Side-chain choices for a minibinder against a resolvase-type protein

The binder covers a surface of helices, strands and loops, where hydrophobic side chains lie among charged ones, on a resolvase/invertase-type recombinase catalytic domain-containing protein from Thermoactinomycetaceae.

Target sequence: MRLFSEMNREELRREIERLEEEMRRARRNGFVSELEILRQRINLAKSYLTDPNQIRPGAKYEVEGSDKPFFVEYLRGVMAWGHWEGDAEPVALPIGILKPLGPED

Starting binder, 90 residues: VDIEALREALQREIDEIPDERDRELLEEILAILMDVLREGGSMSDVAGVLRLSASRPSVLKLVKTVADVLVEQGEPESDIELFRRILLAN

Backbone model:
């Protein structure tokens, strides 16, 4: 098994495409446990493709798959440490799932 | 903490997990944990990573393994408690 950190950008994109294809298959077959694992792996892989300079400590972000915003306190590696809005417990999220807050109006 | 001893203990736990997809995810998590520690991260940072997936029984085994290694190495109780709290919450 090769780690995501050992892949170049082209290999990572290819691996993400492969994982997304596996996830579509798992969804069609109702393999819920596989979906959850594949989602986590995709999230980690995307983080290695994400420019960490696009994530600002002290800022709030939308999170893919969540309706709660996330407050980023600091970055280390491919992870952003912070907390969910309304929650004091610190957690690390992969930076590849953080999206800028956009005005809806 | 002895980072290599921790890595070896975690790798042994991962190697015993029967589900291949679980093992693959945990290998990626282990790599992240080792990078965090090599960059000067704290046990707080390690706990933060593990909290992400702490609902998974396989991840809880890693949490317990970290706590056990810290106890064996005589690390501060404040660090050990980080991981015991994750176990208690899940």
């Amino acid at each position: 098994m090769r780690l995501f950190s050992e892949m170049n950008r082209e290999e990572l994109r290819r691996e993400i495409e492969r994982l997304e294809e596996e996830m579509r298959r798992a969804r069609r077959n109702g393999f819920v446990s596989e979906l959850e694992i594949l989602r986590q792996r995709i999230n980690l892989a995307k983080s290695y493709l994400t420019d960490p300079n696009q994530i600002r400590p002290g800022a709030k972000y939308e999170v893919e798959g969540s309706d709660k915003p996330f407050f980023v306190e600091y970055l280390r590696g491919v992870m952003a440490w912070g907390h969910w809005e309304g929650d004091a417990e610190p957690v690390a999220l992969p930076i590849g799932i953080l999206k800028p807050l956009g005005p809806e109006d | 903490v002895d980072i290599e001893a921790l890595r070896e203990a975690l790798q042994r736990e991962i190697d015993e997990i029967p589900d291949e997809r679980d093992r693959e995810l945990l290998e990626e998590i282990l790599a992240i944990l080792m990078d965090v520690l090599r960059e000067g991260g704290s046990m707080s940072d390690v706990a933060g990573v593990l909290r992400l997936s702490a609902s998974r029984p396989s991840v809880l085994k890693l949490v317990k393994t970290v706590a056990d290694v810290l106890v064996e190495q005589g690390e501060p109780e404040s660090d050990i408690e980080l991981f015991r709290r994750i176990l208690l919450a899940n």

All structures and binding outcomes here are computed, and none is measured. Each variant is made from, and compared with, the parent sequence, meaning the best design up to that point.

1. What does R56→I do in the binder loop after helix 3? Predicted affinity increases greatly, and the substitution is kept. Arginine forms a salt bridge with target E36 and rests against I37; isoleucine packs against both. Binder L52 gains contact with target P94, and binder S53 a hydrogen bond to target Q40, though some packing elsewhere is lost. A compact hydrophobic group seems worth more here than the charge pair.

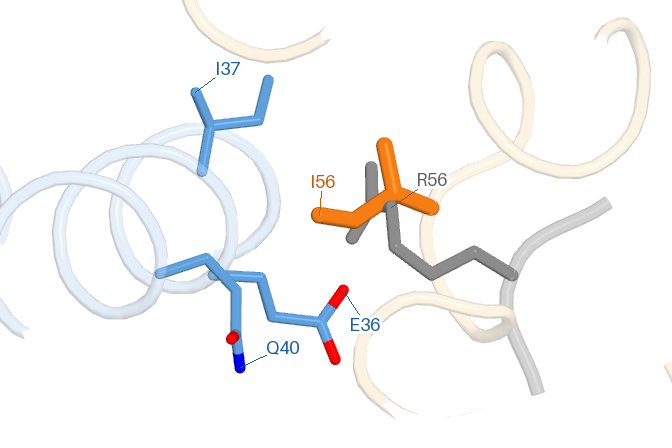
R56→I is shown with the old side chain gray, the new one orange, and target E36, I37 and Q40 blue. In every panel, a dashed line is a polar contact in that particular model; the discussion ignores those that don't recur across predictions.

2. How do D22→P and E28→N in helix 2 fare with D45→H in helix 3? Predicted affinity is far lower. The binder sits differently: N28 meets target R41 instead of L3 and F4, and H45 lacks aspartate's bonds to target Y74 and R76. Proline makes no lasting contact and may strain its helix, but the three effects cannot be separated.

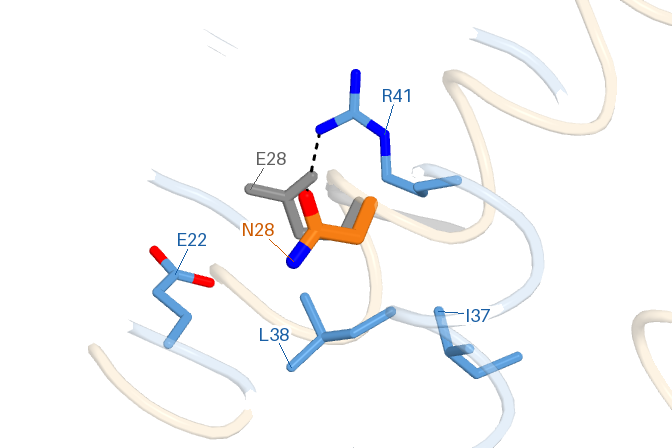
E28→N appears with the binders overlaid, near target E22, I37, L38 and R41.

3. What follows from E39→G, late in helix 2? Predicted affinity decreases sharply. Hydrogen bonds to target R76 and G77 give way to a backbone bond with V78. The binder shifts, and its E24 loses a salt bridge to target R41. Glycine's flexibility may loosen the end of the helix.

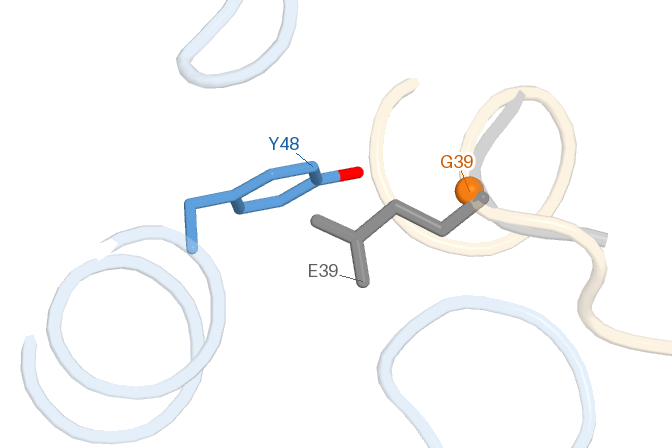
E39→G is drawn beside target Y48, with the binders overlaid.

4. What if the loop substitution G41→D joins D45→W and V49→Y in helix 3? This variant has much lower predicted affinity. D41 takes over the salt bridge to target R76, W45 still meets target Y74 and W81, and position 49 moves from target W81 to M79 and A92. Helix 2 loses packing, so the larger rings may disturb the overall fit.

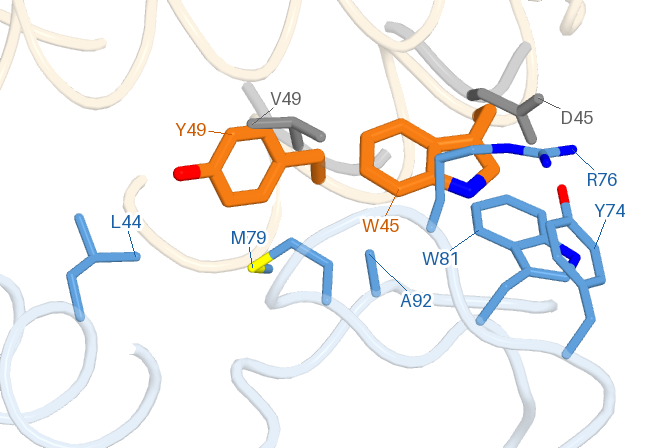
D45→W and V49→Y are shown among target Y74, R76, M79, W81 and A92.

5. How does R21→S in helix 2 compare? Predicted affinity is higher, and serine enters the parent sequence. It gives up salt bridges to target E22 and E34 for a hydrogen bond to target R41. Target arginines also border this site, so removing a positive charge may relieve repulsion.

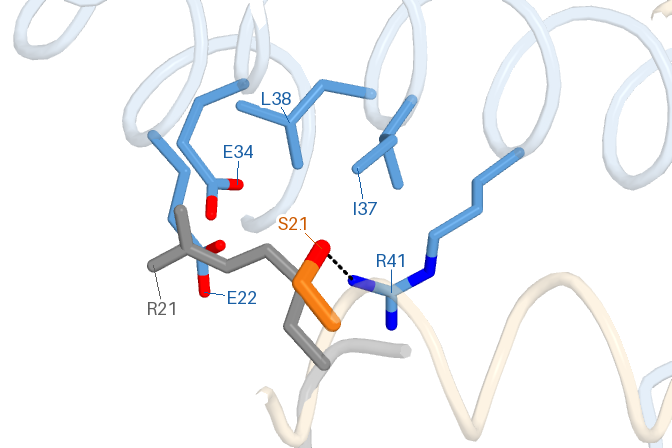
R21→S is shown with target E22, E34 and R41.

6. What comes of E24→W and E28→F in helix 2, with R51→L in helix 3? A large decrease in predicted affinity follows. The original side chains form salt bridges to target R41 and E89 and hydrogen bonds to the target backbone at F4 and P90. Losing these polar groups plausibly matters, but the variant cannot be placed reliably, so its contacts are unknown.

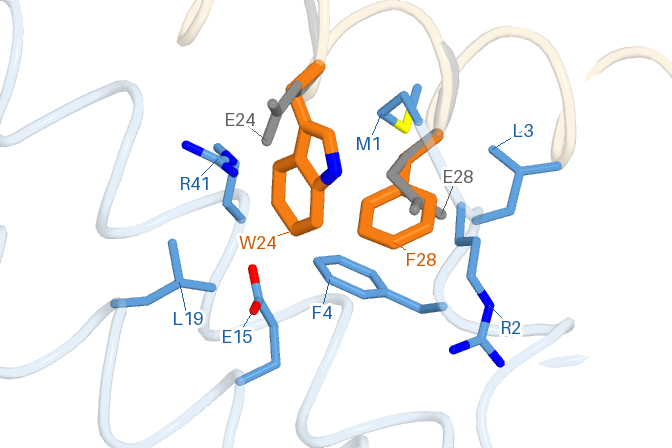
E28→F and E24→W are superimposed near target M1, L3, F4 and R41.

7. Does E27→W in helix 2 make a difference? Predicted affinity is about the same, and the parent sequence stays. Glutamate lies against target M1, whereas tryptophan only grazes target L3. The large ring apparently finds little to bury itself against.

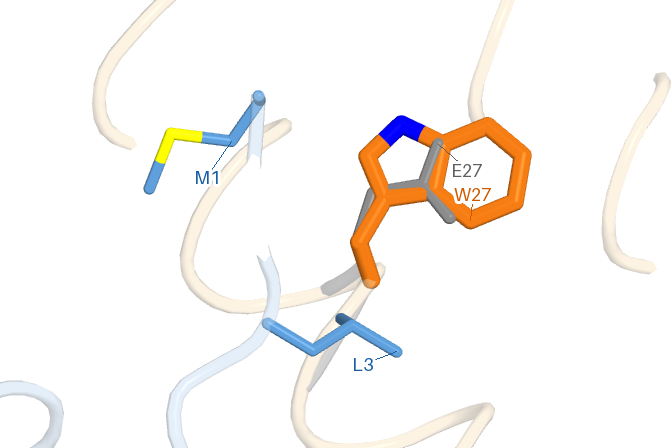
E27→W appears beside target M1 and L3.

8. What happens with E24→L in helix 2, S53→M in helix 3 and S55→G in the following loop? Predicted affinity increases, and all three are carried forward. L24 still packs against target M1 and R41, losing the salt bridge but also a like-charge approach to target E15. M53 settles against target Q40, which serine only brushes, and binder L52 gains target L93. G55 has no stable contact. Better packing and less repulsion may both contribute, though no substitution is isolated.

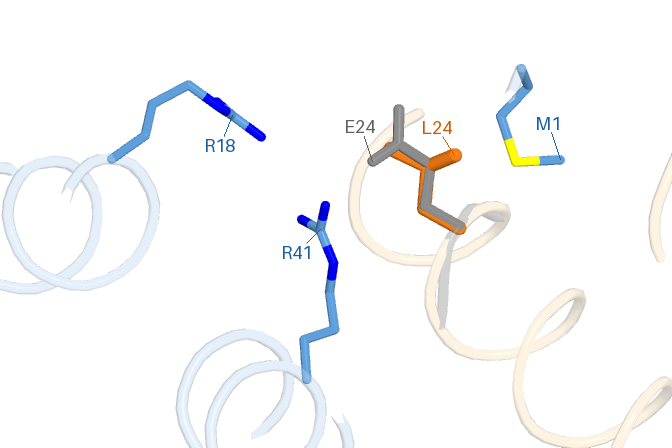
E24→L is drawn with target M1, R18 and R41.

9. What is the effect of reversing a helix 2 charge with E28→R? Predicted affinity is far lower, and no dependable binding arrangement emerges. Glutamate fits against target L3 and F4 and hydrogen-bonds to the F4 backbone. Arginine is longer and a hydrogen-bond donor, so it probably cannot fill that accepting role.

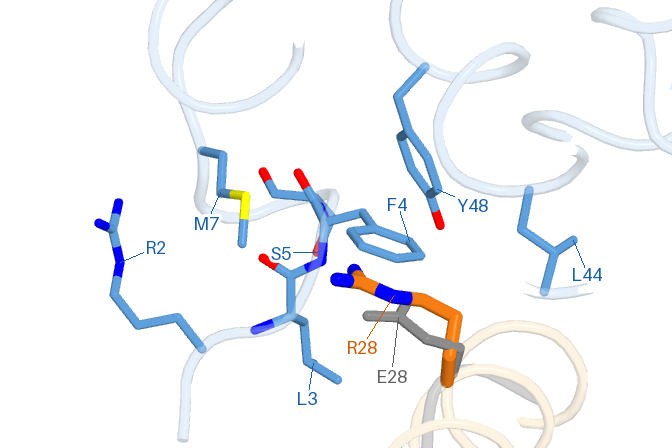
E28→R is superimposed near target R2, L3, F4 and S5.

10. How does D19→G, in the loop before helix 2, turn out? Predicted affinity is essentially unchanged, and aspartate stays. Glycine removes a negative charge near target E34, but binder D22 loses contact with target I37. These effects may cancel, or both may be minor.

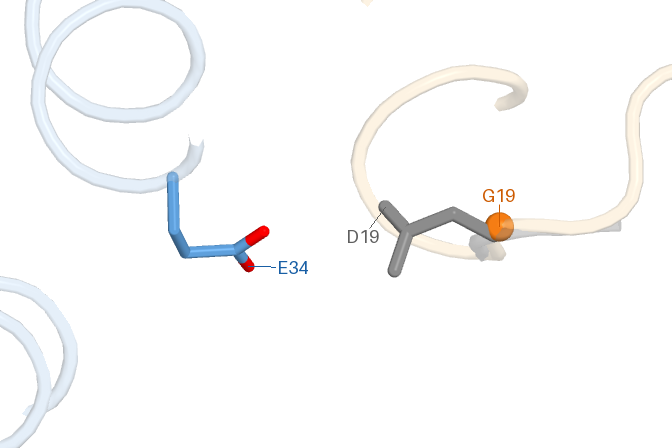
D19→G is shown near target E34.

11. What does S21→E bring to helix 2? Predicted affinity holds about level, so serine remains. Its hydrogen bonds to target E34 and R41 are exchanged for salt bridges to target R18 and R41 and packing against L38. Exposed charge pairs compete with water, which may explain why they add nothing evident.

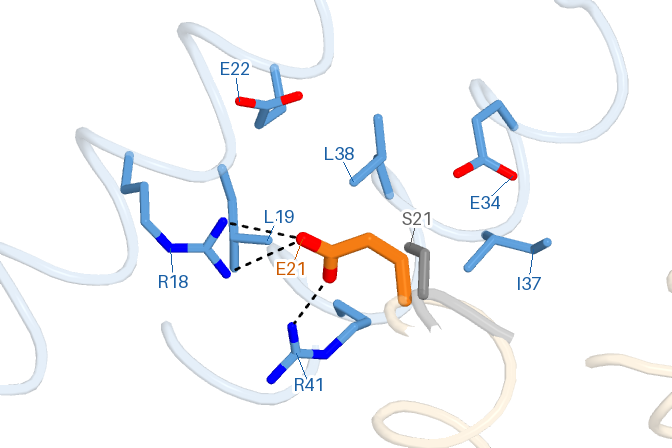
S21→E appears among target R18, E34, L38 and R41.

12. How does helix 2 respond to S21→Q, L25→Q and E27→I together? Predicted affinity decreases greatly. Q21 loses serine's hydrogen bonds, and position 27 moves from target M1 to L3. Binder L25 spans target I37, Q40 and R41, while glutamine retains only R41. A polar group in that packed site is a plausible cause, though it is not tested alone.

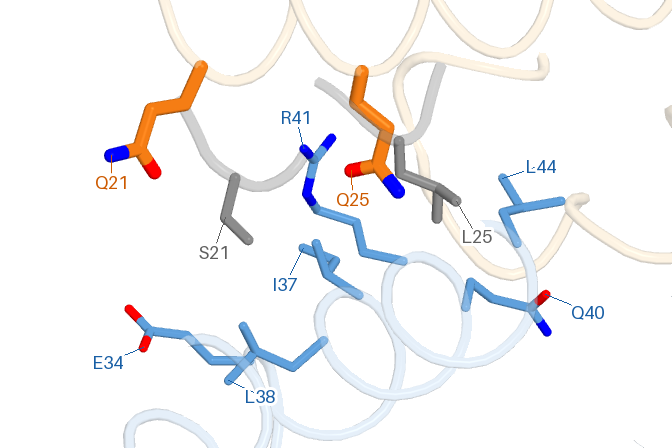
L25→Q and S21→Q are drawn with target E34, I37, Q40 and R41.

13. What about S21→K and L24→E in helix 2, plus V49→M in helix 3? The result is much lower predicted affinity. The binder shifts, leaving K21 only skimming target E34 and E24 without a steady partner. M49 keeps target M79 but loses W81. Earlier parent sequences accommodate E24, so its lost contacts probably reflect the combination.

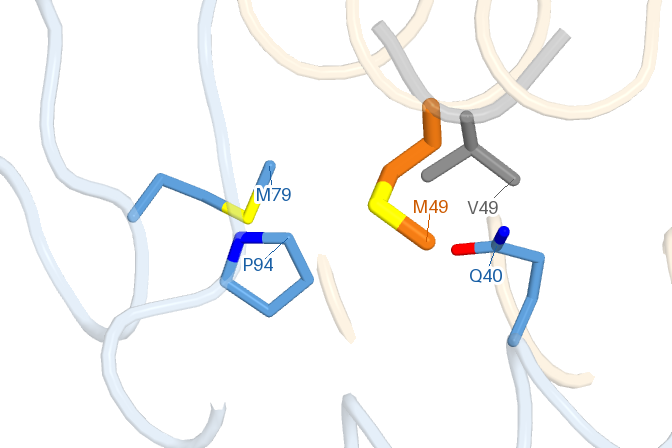
V49→M is shown with the binders overlaid, near target Q40, M79 and P94.

14. Where does L25→K in helix 2 lead? Predicted affinity is far lower, and the binder's placement becomes uncertain. Leucine nestles among target I37, Q40 and R41. Lysine would probably bury a positive charge there, next to an arginine.

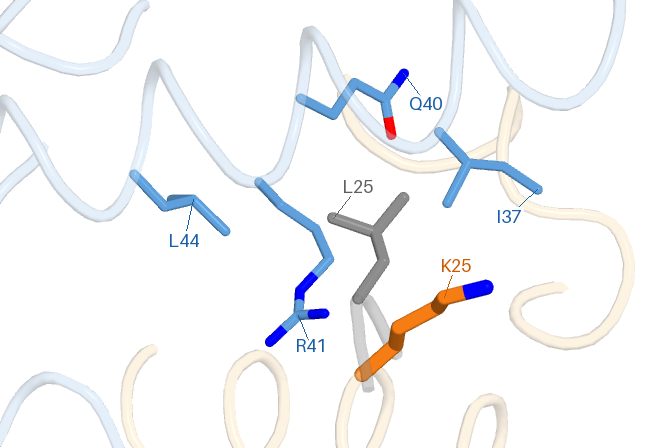
L25→K appears with target I37, Q40, R41 and L44.

15. What does the charge reversal E27→R do in helix 2? Predicted affinity hardly moves, and glutamate is retained. Packing against target M1 gives way to a hydrogen bond with its backbone and contact with target L3. As with tryptophan, the position seems tolerant.

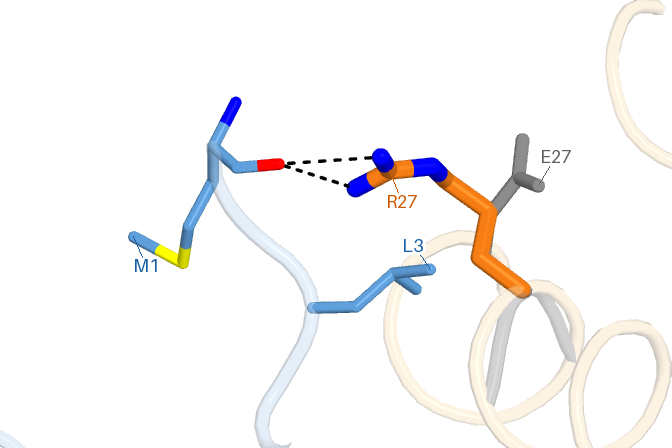
E27→R is drawn beside target M1 and L3.

16. How does shortening a helix 2 side chain with E28→D play out? Predicted affinity decreases. Aspartate keeps the hydrogen bond and packing with target F4 but misses L3. Binder A31 also loses target L3, and binder S21 its bond to target R41. With charge unchanged, glutamate's reach appears to matter.

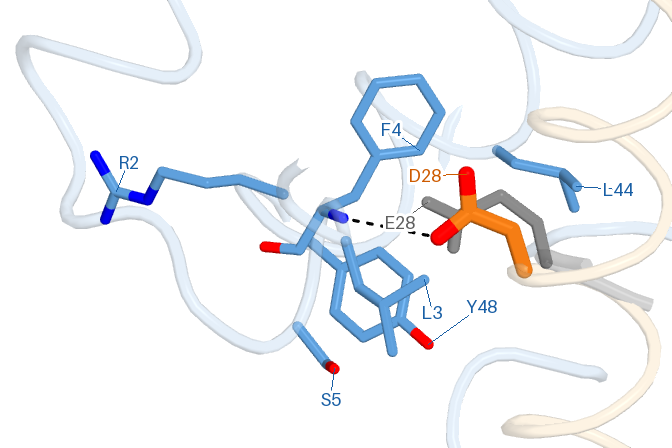
E28→D is shown with target R2, L3, F4 and S5.

The best design overall is variant 8, which carries R21→S, E24→L, S53→M, S55→G and R56→I. Its predicted affinity is far higher than that of the starting binder, and its interface is modelled with confidence.

Final sequence: VDIEALREALQREIDEIPDESDRLLLEEILAILMDVLREGGSMSDVAGVLRLMAGIPSVLKLVKTVADVLVEQGEPESDIELFRRILLAN

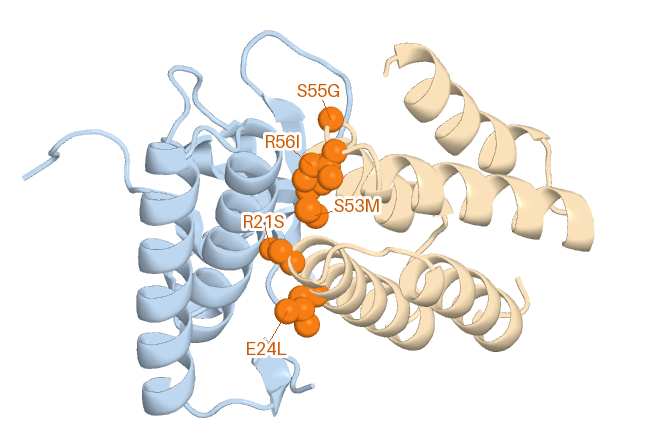
The whole final complex shows the target in pale blue and the binder in pale orange, with side chains that differ from the start as orange spheres.

On binder helix 2, the predictions favor glutamate at 28, long enough to pack against target L3 while bonding to the F4 backbone, and leucine at 25 against target I37, Q40 and R41. Binder I32, never varied, covers target L44, V78 and M79. Position 21 does better with serine than arginine, and glutamate serves about as well as serine. Positions 19 and 27 tolerate the single substitutions tried.

On helix 3 and the loop beyond, the predictions favor isoleucine at 56 against target E36 and I37. Binder M53 is supported only jointly with L24 and G55. The modelled interface also uses aspartate at 45 for target Y74 and R76, a small hydrophobic valine at 49 for target M79 and W81, and arginine at 51 for target E89, although these are varied only in combinations.

The predictions disfavor lysine at 25, a shorter or positive side chain at 28, glycine at 39, and the combinations that put bulky aromatic rings at 24 and 28 or at 45 and 49.